# A nanobody against a bacterial GYD domain-containing protein

An arginine on one of the target's helices stands out at this site, where the starting nanobody meets it with salt bridges and hydrogen bonds. The target is a bacterial GYD domain-containing protein. Every structure and binding outcome here is computed, not measured.

Target sequence: MATYAVLYKYTAEGAKNIRDSVKRAGRIRQENARAGFKVRDVFWTQGSYDMLAIVEAPSEEAMMGAMLNVVAAGNVTSTIMRAFDATEMSRILAQTLPLSQVPKAGSGKARKAAARA

Starting nanobody: QVQLQESGGGLVQAGGSLRLSCATSTHIPSFATMAWFRQAPGKEREFVAVLFWASGDTDYANSVKNRFTISRDNAKNTVYLQMNSLKPEDTAVYYCAARVGGFGFDDEKYYNNWGQGTQVTVSS

Predicted complex (target, then binder):
């Protein structure tokens, strides 16, 4: 299972039915769970996008296929982003940035880099 | 694209049984949703049954519940519709359909792969 962040914009057609958006999101969660997709969170957003969903899907192919079907229905457009949590990101960093990159103590003071997270 | 081919249609007397098959040209992925729809002459196409490949869950239109059973054979990439206690009202062309995802599982607009259909005729 992989995590995705999905941003939506309503089409003109989708905006006509906006009053049903909360009820529709509940159906989306329940019905997609039967198909092996977990809709973890749904938010309605201000600004350039109208909704955000956090979705767990079995594969990139599955996520893309499901989203093509949703977009083809004509109520929204979407942008799909593969998302990594802290545990996944830690594994990636361990494979990419070996711990041996820490400078040896020597003639100078070891400089501590401030973390922004 | 996945090609779907229905078979098993025919003429049967009321109260009889038929089993429809829907074979695919390729492997059915675990995230597939497979369904049967039907269309009687002069009527809109309507939902009959669905099978979610990932969970094995099934669902049915109220008009066929307890008479029809959707099932699968994973090894053969085949979906079946067992139709028992057939009525003249079940006379229609039956279509196999496929999609990804679950939302709107009973709405034909969410299905993008369709078979050619097989005729089922139930005589009184």
């Amino acid at each position: 299972m992989a995590t995705y962040a999905v941003l939506y914009k309503y089409t003109a057609e989708g905006a006509k039915n906006i009053r049903d958006s909360v009820k529709r999101a509940g159906r989306i969660r329940q019905e997609n769970a039967r198909a092996g997709f977990k809709v973890r969170d749904v938010f309605w957003t201000q600004g350039s996008y109208d909704m955000l969903a956090i979705v767990e899907a079995p594969s990139e192919e599955a996520m893309m296929g499901a989203m093509l079907n949703v977009v083809a229905a004509g109520n929204v457009t979407s942008t799909i982003m593969r998302a990594f949590d802290a545990t996944e990101m830690s594994r990636i960093l361990a494979q990419t940035l070996p711990l041996s990159q820490v400078p040896k103590a020597g003639s100078g003071k070891a400089r501590k880099a401030a973390a922004r997270a | 694209q996945v090609q779907l081919q229905e078979s098993g249609g025919g003429l049967v007397q009321a109260g009889g049984s038929l089993r429809l098959s829907c074979a695919t040209s390729t492997h059915i992925p675990s995230f597939a949703t497979m369904a049967w729809f039907r269309q009687a002459p002069g009527k809109e196409r309507e939902f009959v049954a669905v099978l979610f490949w990932a969970s094995g869950d099934t669902d049915y239109a109220n008009s066929v519940k307890n008479r029809f059973t959707i099932s699968r054979d994973n090894a053969k990439n085949t979906v079946y519709l067992q139709m028992n206690s057939l009525k003249p009202e079940d006379t229609a062309v039956y279509y196999c359909a496929a999609r990804v995802g679950g939302f709107g599982f009973d709405d034909e607009k969410y299905y993008n792969n369709w078979g050619q259909g097989t005729q089922v005729t139930v005589s009184s």

Numbering is sequential along each chain, not by an antibody scheme. The binder's CDR2 loop surrounds that arginine, target Arg34, while CDR3 lies across neighbouring helices. Mutations are always in the binder, and the residues they touch are the target's. Each mutant is built on the running best and compared with it.

## Glutamate in place of Thr58, arginine in place of Lys109

Q: Thr58 in CDR2 hydrogen-bonds through its backbone to target Arg34, while Lys109 in CDR3 has no steady contact. Do these mutations compromise binding relative to the running best?

A: No, they are a predicted improvement, and both carry forward. Glu58 keeps the backbone bond, and Arg109 reaches target Ala73. That contact may help, as may negative charge near Arg34.

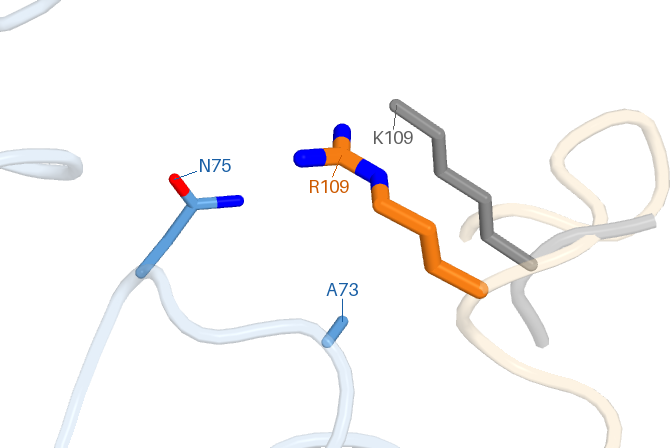
Arginine in place of Lys109 near target Ala73 and Asn75, with the old side chain gray, the new one orange and target residues blue. Dashes in these pictures mark polar contacts in a single prediction; the text goes by what most predictions agree on, which may be fewer bonds.

## Tyrosine in place of Phe31 and Phe52

Q: Phe31 in CDR1 rests against target Phe37, Pro58 and Ala62, and Phe52 in CDR2 against Arg34 and Ala35. Do these mutations impair binding?

A: Yes, predicted binding is severely impaired, and no reliable pose emerges. An added hydroxyl may fit poorly at one of these packing sites.

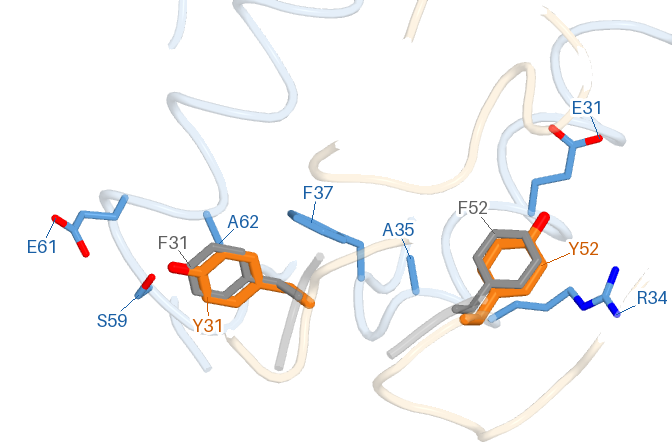
Tyrosine in place of Phe31 and Phe52, with target Arg34, Ala35, Phe37 and Ala62.

## Glutamine in place of Arg99, glycine in place of Val100

Q: In CDR3, Arg99 grazes target Asn69. Val100 contacts Phe37, Ala62, Gly65 and Ala66, and its backbone bonds to Asn69. What outcome do you predict for complex formation?

A: It is predicted to be strongly disfavoured, with no dependable placement. Glycine removes the packing side chain and may loosen the loop, though losing arginine could also matter.

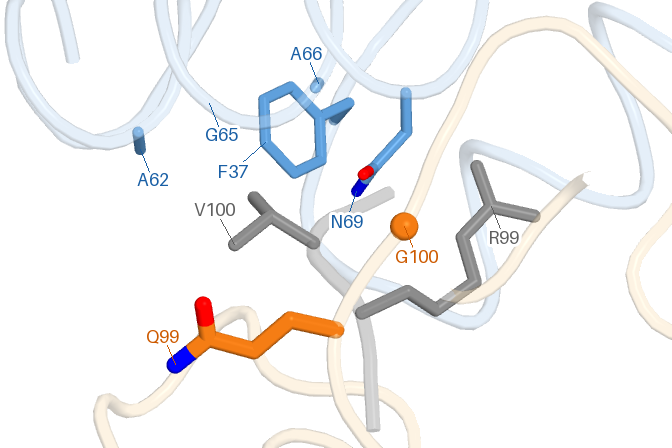
Glycine in place of Val100 and glutamine in place of Arg99, overlaid on the earlier pose near target Ala66 and Asn69.

## Leucine in place of Phe103 and Arg109

Q: Phe103 in CDR3 lies against target Arg24, Arg27 and Ile28, with a backbone bond to Asn32. Arg109 touches Ala73. Do these mutations reduce affinity?

A: Yes, predicted affinity seems to fall sharply, and the pose is uncertain. Flat rings pack well against arginine, which leucine may not reproduce, but either mutation could be responsible.

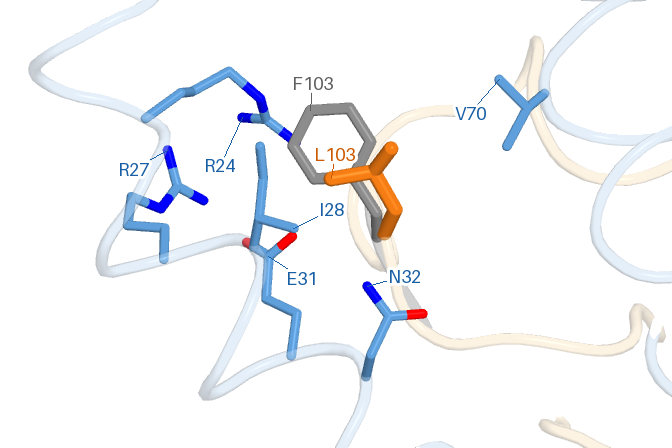
Leucine in place of Phe103, beside target Arg24, Arg27 and Ile28.

## Lysine in place of Ser55, phenylalanine in place of Gly101, tyrosine in place of Phe103

Q: Ser55 in CDR2 hydrogen-bonds to target Arg34's backbone. Gly101 brushes Asn32, Ala35, Phe37 and Ala66, while Phe103 covers Arg24, Arg27 and Ile28. Does this mutant compromise binding?

A: Yes, heavily by prediction, and no trustworthy pose is found. Lysine may repel Arg34, and either new ring could crowd the interface.

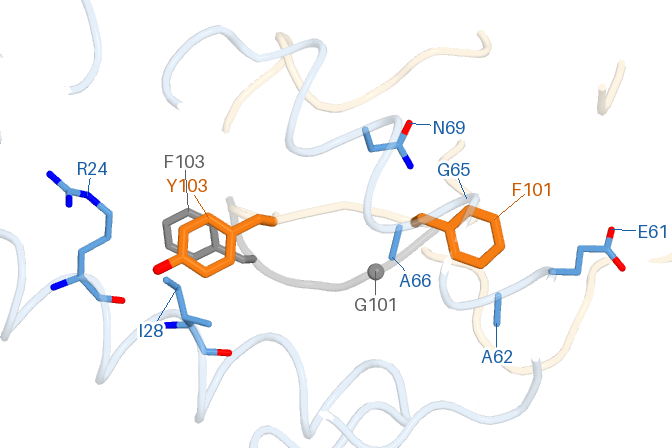
Tyrosine in place of Phe103 and phenylalanine in place of Gly101, overlaid on the earlier pose with target Arg24, Ile28 and Ala66.

## Asparagine in place of Asp59, threonine in place of Phe103

Q: Asp59 in CDR2 forms a salt bridge with target Arg34, and Phe103 sits against Arg24, Arg27 and Ile28. Do these mutations impair binding?

A: Yes, modelled binding is greatly impaired, and the binder cannot be placed reliably. Losing the charge, the broad ring or both could explain this.

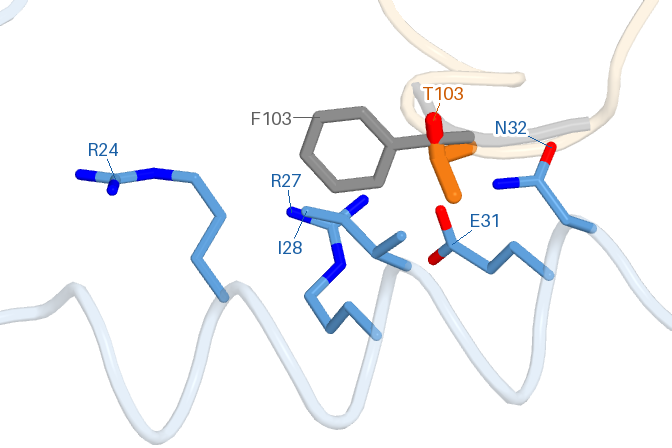
Threonine in place of Phe103, overlaid on the earlier pose beside target Arg24, Arg27 and Ile28.

## Leucine in place of Phe31, proline in place of Asn112

Q: Phe31 contacts target Phe37, Pro58 and Ala62, while Asn112 in CDR3 only skims Asn69. How should complex formation respond?

A: It is predicted to be strongly disfavoured, with no clear pose. Proline may distort the base of CDR3, or leucine may cover less than the ring.

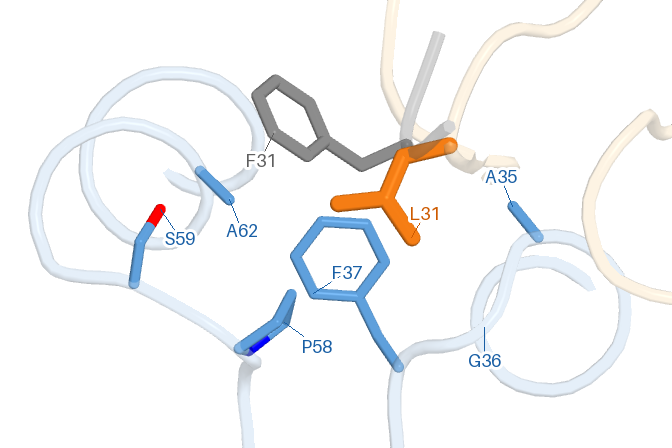
Leucine in place of Phe31, near target Phe37, Pro58 and Ala62.

## Tyrosine in place of Phe31, leucine in place of Asn112

Q: Phe31 still meets target Phe37, Pro58 and Ala62, and Asn112 still skims Asn69. Does this pair reduce affinity?

A: No, predicted affinity seems to increase, and this becomes the running best. Tyr31 keeps the ring's contacts, Leu112 reaches target Leu68 and Ala72, and binder Arg99 settles against Asn69. The new hydrophobic packing plausibly helps. Since Tyr31 is tolerated here, Tyr52 looks the likelier problem in the double tyrosine mutant.

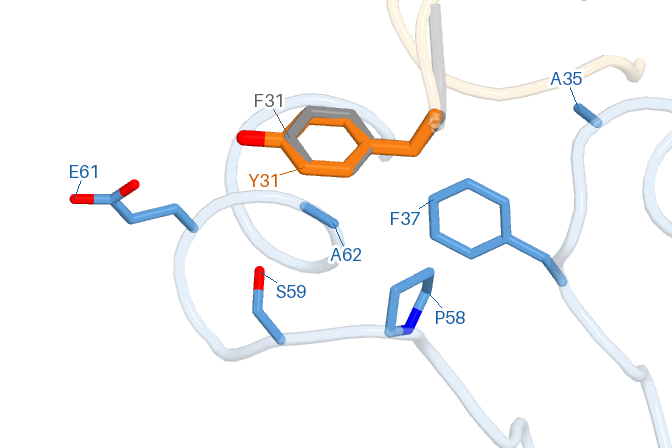
Tyrosine in place of Phe31, near target Phe37, Pro58 and Ala62.

## Alanine in place of Arg99 and Val100, proline in place of Glu108

Q: Arg99 leans on target Asn69, and Val100 on Phe37, Ala62, Gly65 and Ala66. Glu108 in CDR3 has no steady contact. Do these mutations compromise binding?

A: Yes, they are predicted to compromise it. Ala99 still meets Asn69, but Ala100 no longer reaches Phe37 or Ala62, and Pro108 stays clear of the target. Binder Phe103 loses its Arg27 contact and Asn32 bond, suggesting that the loop shifts.

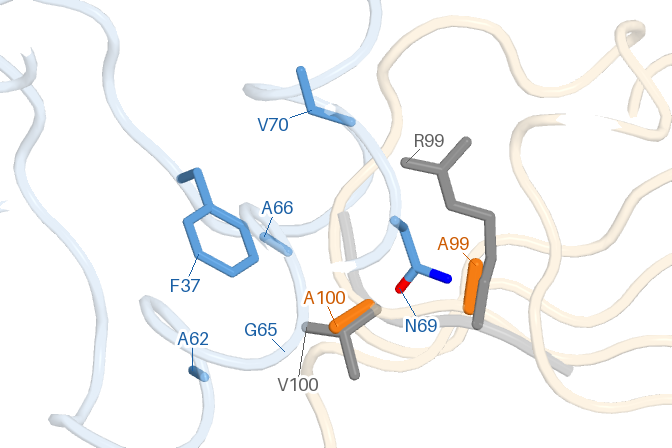
Alanine in place of Val100 and Arg99, with target Phe37, Ala62, Ala66 and Asn69.

## Alanine in place of Arg99 and Val100

Q: Arg99 and Val100 start with those same contacts, and Glu108 is retained. Do the alanines alone impair binding?

A: Yes, computed binding is impaired, so the loss does not require proline. Ala99 only grazes target Asn69, and Ala100 again misses Phe37 and Ala62. Binder Leu112 gains contact with Asn69, apparently without compensating.

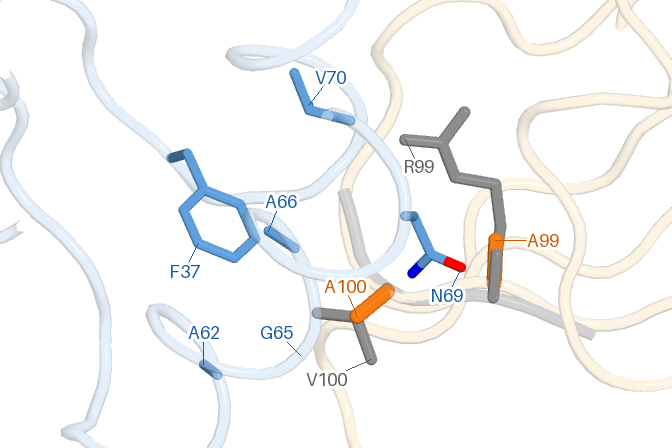
Alanine in place of Val100 and Arg99, near target Gly65, Ala66 and Asn69.

## Aspartate in place of Ser55, alanine in place of Leu112

Q: Ser55 touches target Arg34 and bonds to its backbone, while Leu112 covers Leu68 and Ala72. What do you predict for complex formation?

A: It is predicted to be strongly disfavoured, leaving the pose unresolved. Alanine may be too short for that hydrophobic patch, and aspartate lacks serine's hydrogen-bond donor.

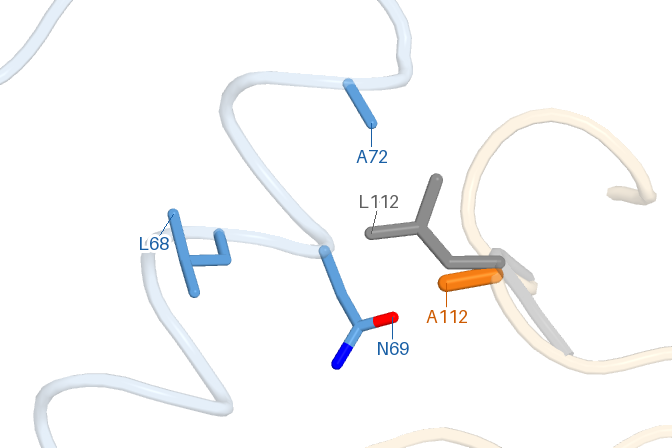
Alanine in place of Leu112, overlaid on the earlier pose near target Leu68, Asn69 and Ala72.

## Tyrosine in place of Trp53, alanine in place of Val100, proline in place of Glu108

Q: Trp53 in CDR2 and Glu108 have no steady contacts, while Val100 meets target Phe37, Ala62, Gly65 and Ala66. Do these mutations reduce affinity?

A: No, predicted affinity seems to rise, and all three carry forward. Ala100 keeps Gly65, Ala66 and the backbone bond to Asn69. Tyr53 and Pro108 make no steady contact, and binder Tyr31 loses target Phe37, so the contacts do not explain the gain. Losing Arg99 may have hurt the earlier alanine mutants, though Tyr53 clouds the comparison.

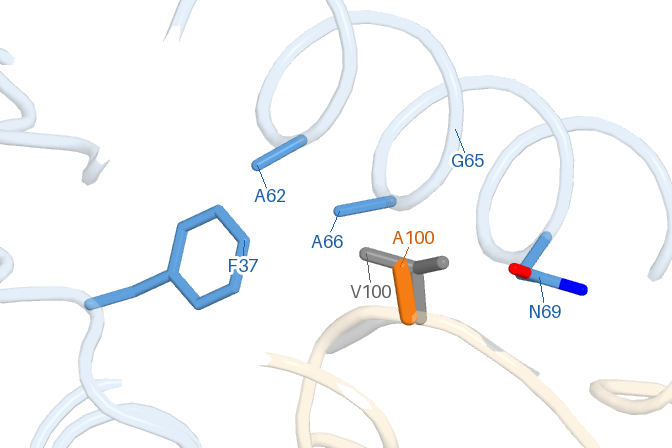
Alanine in place of Val100, with target Phe37, Gly65, Ala66 and Asn69.

## Glutamate in place of Phe52, serine in place of Ala100

Q: Phe52 rests on target Arg34 and Ala35, and Ala100 on Gly65 and Ala66. Do these mutations compromise binding?

A: Yes, severely by prediction, and no credible pose emerges. Both put polar groups into largely nonpolar contacts, where shedding water may be costly.

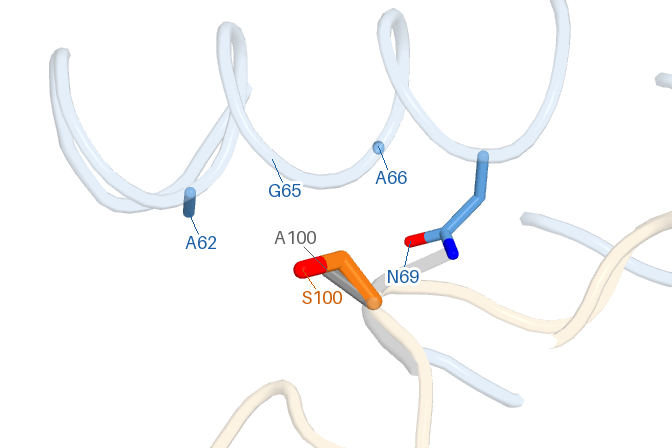
Serine in place of Ala100, overlaid on the earlier pose near target Gly65 and Ala66.

## Methionine in place of Phe52 and Phe103, lysine in place of Asp57

Q: Phe52 flanks target Arg34, Asp57 in CDR2 forms a salt bridge with it, and Phe103 covers Arg24, Arg27 and Ile28. Does this mutant impair binding?

A: Yes, predicted binding is greatly impaired, with no reliable placement. Lysine probably repels Arg34, and flexible methionines may substitute poorly for flat rings.

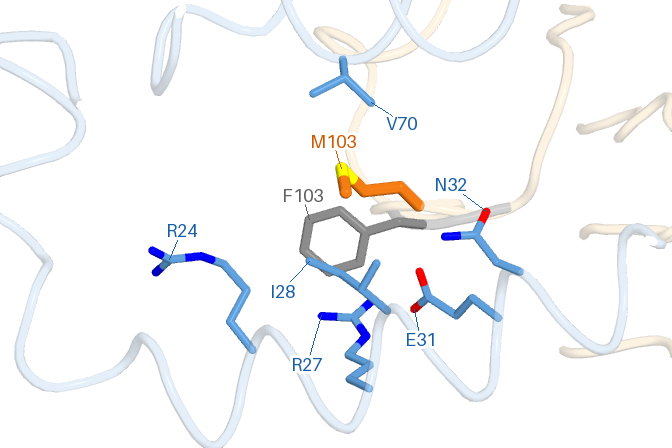
Methionine in place of Phe103, beside target Arg24, Arg27 and Ile28.

## Valine in place of Ala100, glycine in place of Leu112

Q: Ala100 touches target Gly65 and Ala66, and Leu112 touches Leu68 and Ala72. How should complex formation respond?

A: It is predicted to be strongly disfavoured. Val100 regains Phe37 and Ala62, but Gly112 only brushes Asn69. Binder Arg109 loses Ala73, and binder Tyr110 loses its backbone bond to Asn69. Valine served in earlier running bests, so glycine is the likelier cause.

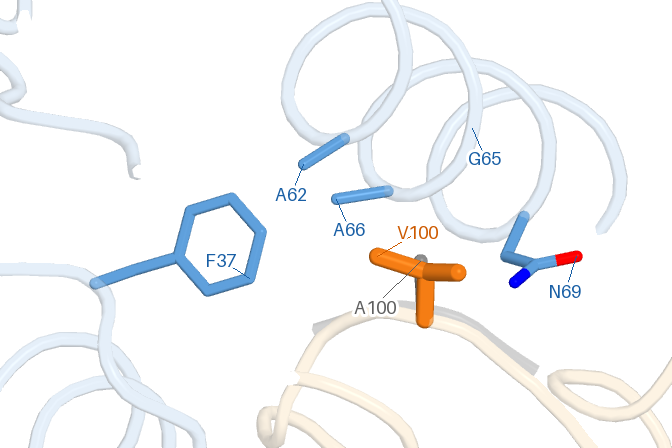
Valine in place of Ala100, with target Phe37, Ala62, Gly65 and Ala66.

## Threonine in place of Ala54, aspartate in place of Ala100, glutamine in place of Arg109

Q: Ala54 in CDR2 touches target Ala35, Ala100 touches Gly65 and Ala66, and Arg109 touches Ala73. Do these mutations reduce affinity?

A: Yes, predicted affinity seems to drop steeply. These contacts persist, and Thr54 adds Gly36 and a bond to Ala35's backbone. However, binder Ser55 and Asp57 lose packing against Arg34, and binder Tyr110 loses its Asn69 bond. Burying aspartate against a nonpolar surface may contribute.

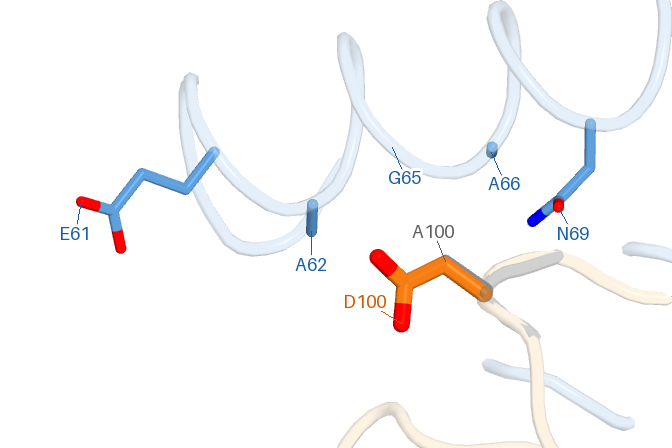
Aspartate in place of Ala100, near target Glu61, Gly65, Ala66 and Asn69.

## The overall best

The best design combines Tyr31, Tyr53, Glu58, Ala100, Pro108, Arg109 and Leu112. It is predicted to bind far better than the start, with moderate confidence in the interface.

Final nanobody: QVQLQESGGGLVQAGGSLRLSCATSTHIPSYATMAWFRQAPGKEREFVAVLFYASGDEDYANSVKNRFTISRDNAKNTVYLQMNSLKPEDTAVYYCAARAGGFGFDDPRYYLNWGQGTQVTVSS

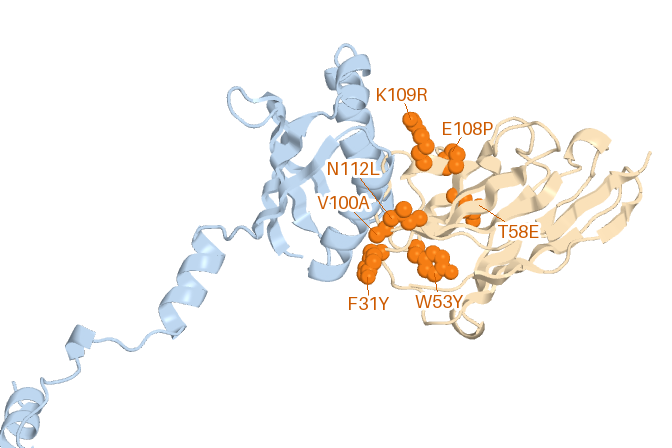
The final complex, with the target pale blue, the binder pale orange and side chains that differ from the start as orange spheres.

## What this target wants

Because mutations came in groups, these preferences are inferences. Around target Arg34, the predictions favour binder Asp57 and Asp59 for salt bridges, Ser55 for hydrogen bonding and Phe52 for packing. They favour phenylalanine at binder position 103 against target Arg24, Arg27 and Ile28, and an aromatic ring at binder position 31 near target Ala62.

Along the target helix bearing Asn69, they favour binder Arg99, a small nonpolar side chain at position 100, Arg109 against target Ala73, and Leu112 against target Leu68 and Ala72. CDR3 backbone bonds to target Glu31, Asn32 and Asn69 appear worth preserving.

The predictions discourage lysine near target Arg34 and, in the binder, replacing Phe52 or Phe103, glycine or polar groups at position 100, and glycine, alanine or proline at position 112.